# Mutating an antibody Fv against a halobacterial thioredoxin family protein

The target was a thioredoxin family protein from Halobacteria.

Target sequence: MTTAPRRLESGSELDDFVASHDVALVEFYTSGCSLCQAMEPVLGNVARATAVDIGMINPGDDIELVDRFDIRSVPTLILFEDGSEIARLAEGFQGGDAVTDFLATHAPTAVGSS

Starting Fv, with heavy and light chains each numbered sequentially: VH: QVQLQESGPGLVKPSETLSLTCTVSGFSVRLGAWHWVRQAPGKGLEWLGVIRFGGRTEYNTPFTSRLTISVDTSKNQFSLKLSSVTAADTAVYYCARTEDGGLLHWGQGTLVTVSS VL: EIVLTQSPDFQSVTPKEKVTITCRASQSVSIRLHWYQQKPDQSPKLLIKHATTLESGIPSRFSGSGSGTDFTLTINSLEAEDAATYYCQQKYTKPLTFGQGTKLEIK

Co-folded model of the target and the binder:
């Protein structure tokens, strides 16, 4: 359905986004993060190549959001199923193959696995 | 802390509708995935279906014509209706919630007997 | 629909023994397999999620292994309180399905 990542403006938008989809991938990023900027075209390609809905959120100075999701580095990719986290990838820049492999491991039907 | 509790009649006559309610506390029913699972006496667990945000439902194949799962966000509850019941529907019925990929939170279960 | 077949159906065991329960899926479920414990007249209790991850509060004597089609639950020094029926459950695709159960009794 979704052909591009969606920017989420708040924790409330994040909650609604992950609750609205069977499987959702959310990138946590910050302004001025060059690795996060490099991730944008990667996530665009993954959104077009898979059935996974992708969101992007900048927690900014929101201590509660950072603490709630235990964000210790950016970019961090968190995979949600049924509104709750089931896996995360917090190892800096990830290419399209790495993101797709991560999705195939934890949400194979959303990647169109055979 | 999330808690679930089933309620409803324990006895239902054949051909009638079995109706159960699960009351949820400690979490909003709007934001989760909410399941019904049953267990016939002496038998294993059988998944019936799930309801999610926006009222989207999925039902196990044998039940698609008889099962309705619904949510009432104002009461923080979700419900099961199973029509045209027979003795084969006698079971303990559980409500459950997905967390972290598994069914982590379960109600205590309620026995429903289908008998004349 | 994915059929999960557990083995054995029943096992009578002595405390302190190592117990192994298997679950075989009719097709690959990747790591999307979970294990539950159910004691008489109680609700199922999640033990292991995603094939290998121990749920918080579950004793470390429990462990899970496997991926794809073959999975194992291990109890590494059985205690009397572990007498229960154990179920595997896949969440790879709908409908969600459970294994038929493995009942453990203590001698």
């Amino acid at each position: 359905m979704t052909t591009a990542p969606r920017r989420l403006e708040s924790g409330s938008e994040l909650d609604d986004f992950v609750a609205s989809h069977d499987v959702a991938l959310v990138e946590f990023y910050t302004s001025g993060c060059s690795l996060c900027q490099a991730m944008e075209p990667v996530l665009g390609n993954v959104a077009r190549a898979t059935a996974v809905d992708i969101g992007m959120i900048n927690p900014g100075d929101d201590i509660e959001l950072v603490d709630r999701f235990d964000i210790r580095s950016v970019p961090t990719l968190i995979l949600f199923e049924d509104g709750s986290e089931i896996a995360r990838l917090a190892e800096g820049f990830q290419g399209g193959d790495a993101v797709t492999d991560f999705l195939a491991t934890h949400a194979p039907t959303a990647v169109g696995s055979s | 802390q999330v808690q679930l509790q089933e309620s409803g009649p324990g006895l239902v006559k054949p051909s009638e509708t079995l109706s159960l309610t699960c009351t949820v506390s400690g979490f909003s029913v709007r934001l989760g995935a909410w399941h019904w699972v049953r267990q016939a006496p002496g038998k294993g667990l059988e998944w019936l279906g799930v309801i999610r945000f926006g009222g989207r439902t999925e039902y196990n194949t044998p039940f698609t014509s008889r099962l309705t799962i619904s949510v009432d966000t104002s009461k923080n509850q979700f419900s099961l209706k199973l029509s045209s019941v027979t003795a084969a529907d006698t079971a303990v019925y559980y409500c459950a919630r997905t967390e972290d990929g598994g069914l982590l939170h379960w109600g205590q279960g309620t026995l429903v007997t289908v008998s004349s | 629909e994915i059929v999960l077949t557990q083995s054995p159906d029943f096992q009578s065991v002595t405390p302190k023994e190592k117990v192994t329960i298997t679950c075989r899926a009719s097709q690959s479920v990747s790591i999307r397999l979970h294990w539950y414990q159910q004691k008489p007249d109680q609700s199922p209790k999640l033990l292991i999620k995603h094939a290998t991850t121990l749920e918080s509060g579950i004793p470390s004597r429990f462990s899970g292994s496997g991926s794809g089609t073959d999975f194992t639950l291990t109890i590494n020094s059985l205690e009397a309180e572990d007498a229960a029926t154990y179920y595997c459950q896949q969440k790879y695709t709908k409908p969600l399905t459970f294994g038929q159960g493995t009942k453990l009794e203590i001698k």

All structures and binding outcomes below are predictions, with no experimental measurements behind them.

## 1. Heavy E99Q

With heavy E99Q, predicted affinity fell below that of the starting Fv, which remained the reference, or best design so far. The mutation removed a negative charge from CDR-H3 with little change in size. Neither Fv could be placed reliably on the target, so no contact explained the loss.

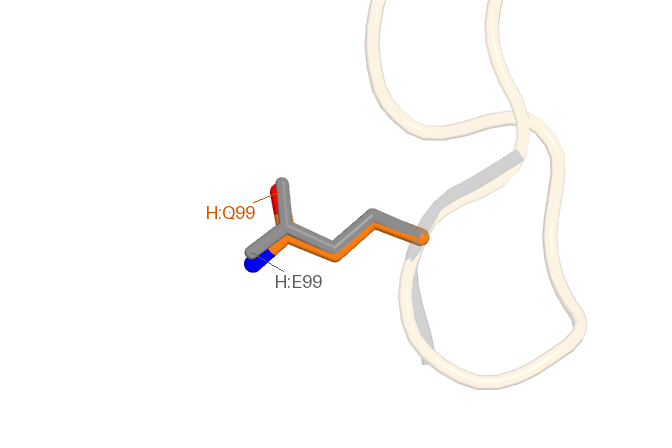
Heavy E99Q, with the old binder laid onto the new pose, the old side chain gray and the new orange; target residues, blue elsewhere, are too distant to draw. The close-ups each come from a single predicted structure, whose polar contacts are dashed; the text counts only contacts that most of the models share.

## 2. Heavy F53H + light R32H

Computed binding went down with heavy F53H + light R32H. Histidine made a CDR-H2 ring more polar and replaced a long cation in CDR-L1. The binding mode was uncertain before and after, and the two effects could not be separated.

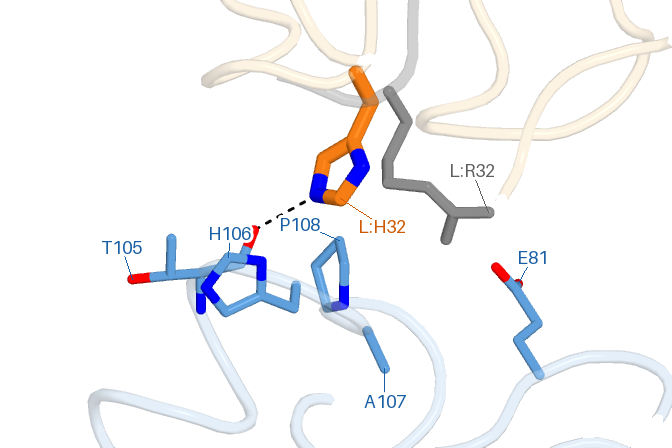
Light R32H near target E81, T105, H106 and P108.

## 3. Heavy R52F

Heavy R52F weakened the modelled interaction. CDR-H2 traded a positive charge for a hydrophobic ring, perhaps a poor exchange against so acidic a target, although neither model was dependable enough to identify a lost partner.

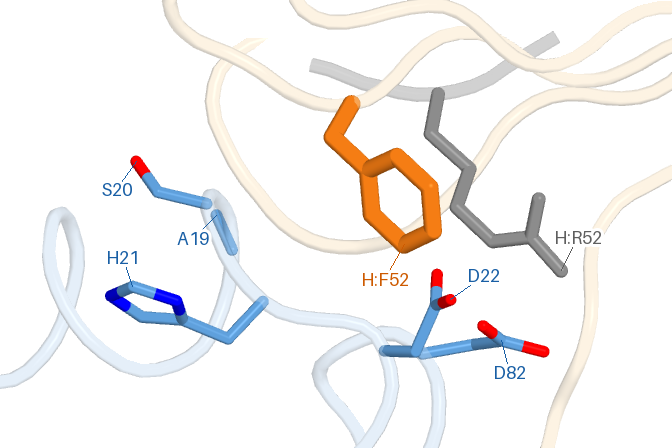
Heavy R52F near target S20, H21, D22 and D82.

## 4. Heavy L31D + light I31T

Predicted affinity fell with heavy L31D + light I31T. Both mutations made a hydrophobic CDR1 residue polar, and aspartate added negative charge. The placement of the Fv stayed uncertain, leaving the cause open.

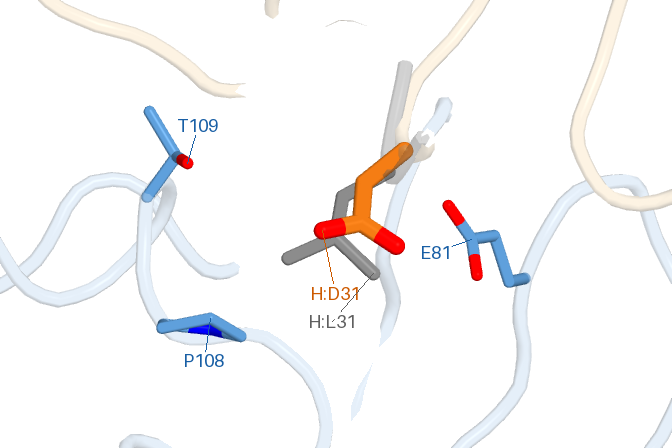
Heavy L31D near target E81, P108 and T109, with the old binder laid onto the new pose.

## 5. Heavy G102A

Heavy G102A raised predicted affinity sharply, and this mutant became the reference. The Fv now adopted a well-defined position on the target, yet heavy A102 made no persistent contact with it. Because alanine allows fewer backbone conformations than glycine, it may have helped indirectly by steadying CDR-H3.

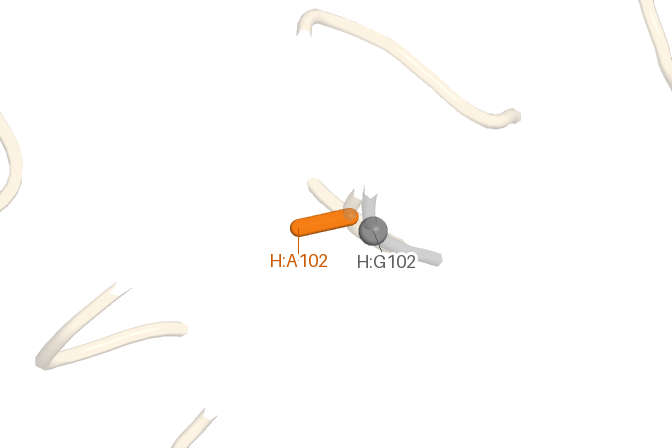
Heavy G102A, with no target residue close enough to draw.

## 6. Light R32H

Computed binding went down steeply with light R32H. In the reference, this CDR-L1 arginine formed a salt bridge with target E81 and a hydrogen bond to the backbone of target H106. Histidine, shorter and mostly neutral, probably could not maintain both, and the mutant had no reliable binding mode.

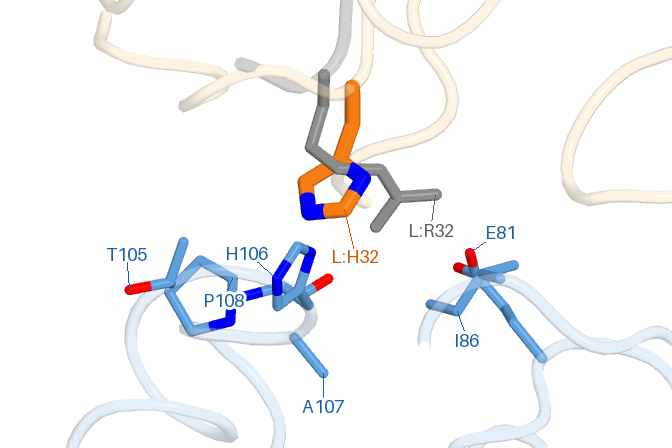
Light R32H near target E81, I86, T105 and H106.

## 7. Light I31E

The modelled interaction got much weaker with light I31E. The CDR-L1 isoleucine had only grazed target T105 and H106, too little to explain why the whole placement became uncertain. An added negative charge beside light R32 may have disturbed that residue's pairing with target E81.

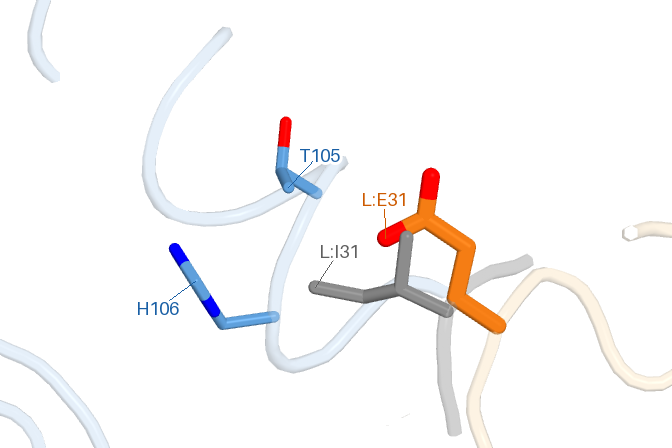
Light I31E beside target T105 and H106.

## 8. Heavy R56Y

Heavy R56Y caused a large fall in predicted affinity. From CDR-H2, the arginine had made a salt bridge with target D22 and a hydrogen bond to the backbone of target A19. Tyrosine can donate a hydrogen bond but carries no positive charge, a likely reason the complex became poorly defined.

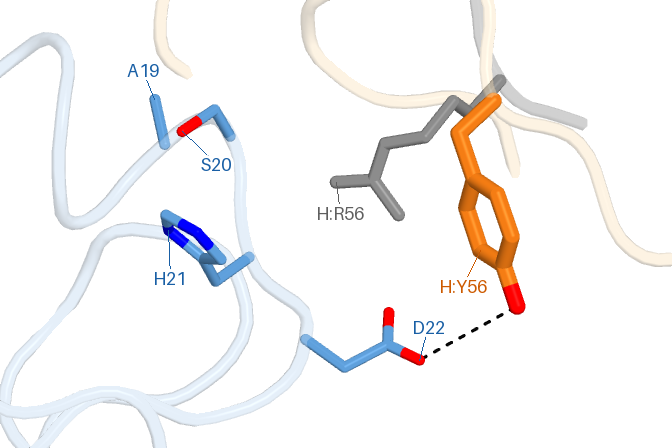
Heavy R56Y near target A19, S20, H21 and D22.

## 9. Heavy L31I + light Y92F

With heavy L31I + light Y92F, computed binding went far down. Heavy L31 in CDR-H1 had rested against target D15, and light Y92 in CDR-L3 against target P108; the mutant could not be placed with confidence. Altered branching, the missing hydroxyl or both may have spoiled the fit, conservative as the mutations looked.

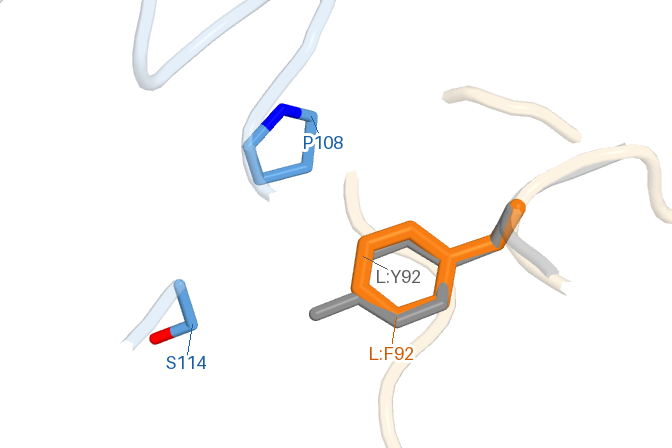
Light Y92F near target P108 and S114, with the mutant laid onto the reference pose.

## 10. Heavy D100F

The modelled interaction got stronger with heavy D100F, which joined heavy G102A in the reference. This CDR-H3 position kept its backbone hydrogen bond to target S84, while light Y92 gained packing against target T109. The ring itself added no clear contact, so the benefit may have come from removing a negative charge near an acidic surface, or from a small shift in fit.

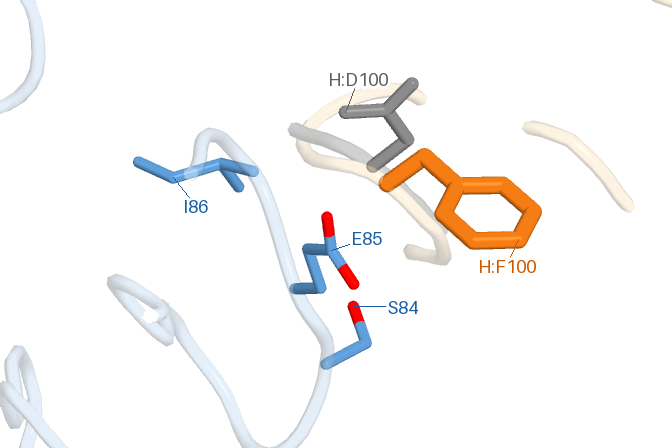
Heavy D100F beside target S84, E85 and I86.

## 11. Heavy T98R + light R32Y

Predicted affinity fell sharply with heavy T98R + light R32Y, and the binding mode became uncertain. Heavy T98 in CDR-H3 had brushed target D82 and S84, where arginine might have offered a useful charge but also crowded the site. Light R32Y removed the cation that engaged target E81 and H106. Neither mutation could be blamed alone.

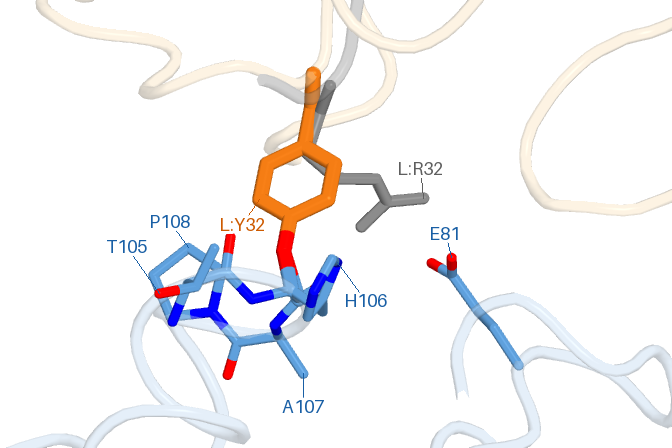
Light R32Y near target E81, T105, H106 and P108.

## 12. Light K91H

Light K91H made the modelled interaction far weaker. The CDR-L3 lysine had formed salt bridges with both target E81 and D82, and without it the Fv had no dependable placement. Histidine probably lacked the reach and charge to serve these adjacent carboxylates.

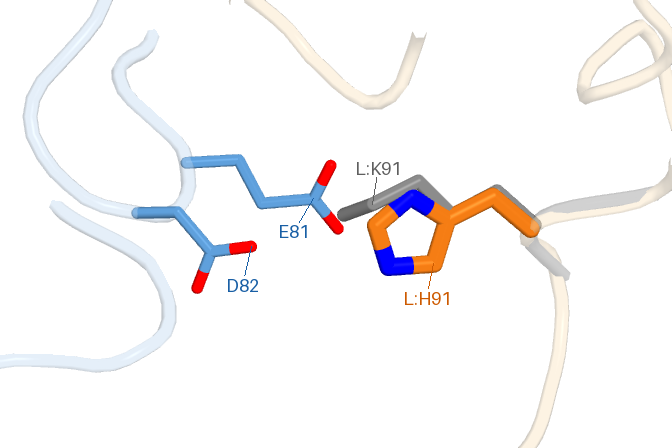
Light K91H near target E81 and D82, with the mutant laid onto the reference pose.

## 13. Heavy F53L + heavy F100V

Computed binding went down greatly with heavy F53L + heavy F100V. Heavy F53 had lain against target A19 and S20, while the backbone of heavy F100 bonded to target S84. The mutant's contacts could not be assigned reliably. Leucine may have covered the target helix less well, or beta-branched valine may have distorted CDR-H3.

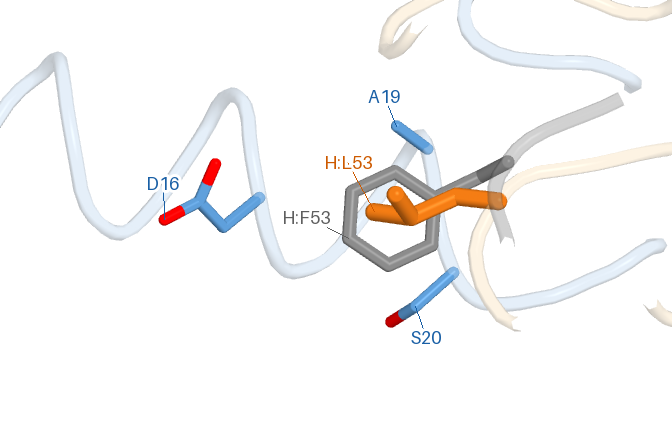
Heavy F53L near target D16, A19 and S20.

## 14. Heavy F53Y + heavy E99Q

Predicted affinity rose with heavy F53Y + heavy E99Q, and both mutations entered the reference. Tyrosine kept the packing against target A19 and S20 and extended it to D16, its hydroxyl perhaps suiting that polar part of the helix. Neighbouring heavy R52 gained a salt bridge with target D22.

Heavy Q99, like the glutamate before it, only skimmed target S84. The contacts thus pointed toward tyrosine, and E99Q alone had lowered predicted affinity in mutant 1. That was a different background, however, so the credit remained unassigned.

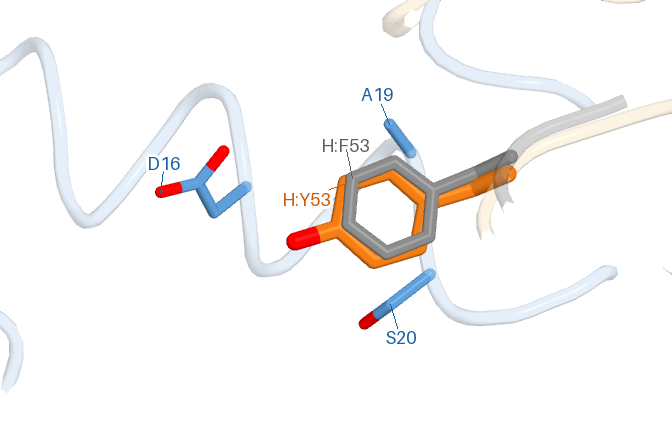
Heavy F53Y near target D16, A19 and S20.

## 15. Heavy G101Y

Heavy G101Y sent computed binding steeply down. The CDR-H3 glycine had made glancing contact with target E81, S84 and I86, and the mutant's position was unresolved. There may have been no room for a ring, or the loop may have needed glycine's backbone freedom.

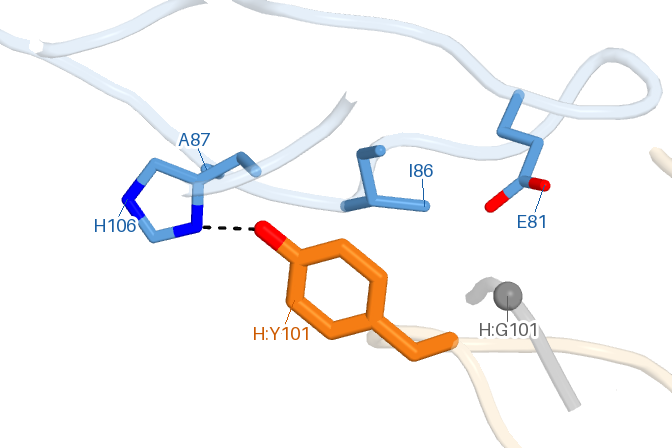
Heavy G101Y near target E81, I86, A87 and H106.

## 16. Light R32T

The modelled interaction got weaker with light R32T. The salt bridge to target E81 and the hydrogen bond to the target H106 backbone disappeared, and threonine made no lasting contact in their place. As with histidine and tyrosine here, the result suggested a need for arginine's length and charge.

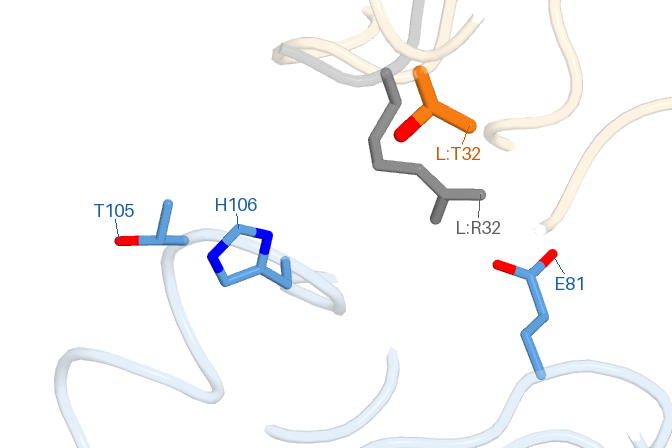
Light R32T near target E81, T105 and H106.

## 17. Light S30T

Light S30T left predicted affinity about unchanged, and the reference kept serine. This CDR-L1 serine hydrogen-bonded to the backbone of target T105, whereas threonine, with its extra methyl group, leaned against target P108. The two contacts appeared to be of similar value.

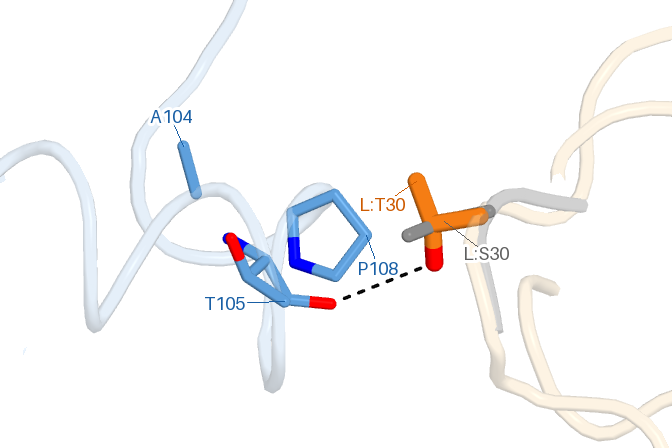
Light S30T near target A104, T105 and P108.

## The final design and what the predictions favor

The best design was mutant 14, which carried heavy F53Y + E99Q + D100F + G102A. Its interface was confidently modelled, and its predicted affinity was far above that of the starting Fv.

Final sequence: VH: QVQLQESGPGLVKPSETLSLTCTVSGFSVRLGAWHWVRQAPGKGLEWLGVIRYGGRTEYNTPFTSRLTISVDTSKNQFSLKLSSVTAADTAVYYCARTQFGALLHWGQGTLVTVSS VL: EIVLTQSPDFQSVTPKEKVTITCRASQSVSIRLHWYQQKPDQSPKLLIKHATTLESGIPSRFSGSGSGTDFTLTINSLEAEDAATYYCQQKYTKPLTFGQGTKLEIK

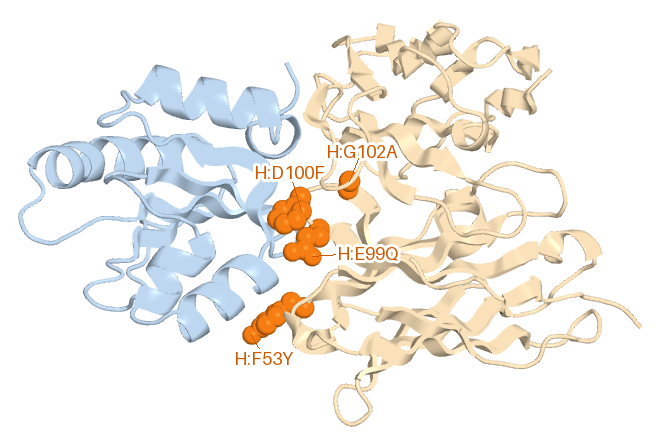
The final complex, with the target pale blue, the binder pale orange and the side chains that differ from the start as orange spheres.

Above all, the predictions favored long, positive side chains facing the target's acids. Light R32 paired with target E81, light K91 with E81 and D82, heavy R52 with D22 and D82, and heavy R56 with D22. Heavy R30, never mutated, paired with target D16.

Around these salt bridges, the favored packing came largely from rings: heavy Y53 on the target helix at D16, A19 and S20, light Y92 on target P108 and T109, and the untested light H50 on target I86. Heavy L31 added aliphatic contact with target D15 and A19. In CDR-H3, the models preferred alanine to glycine at heavy 102, glycine to tyrosine at 101, and phenylalanine to aspartate at 100, where the backbone bonded to target S84.

The changes to avoid, by these predictions, were replacing the interface cations with neutral residues, adding an acid at light 31 and putting bulk at heavy 101. Exchanging the rings at heavy 53 and 100 for aliphatic side chains was also disfavored, although those mutations were tested only together.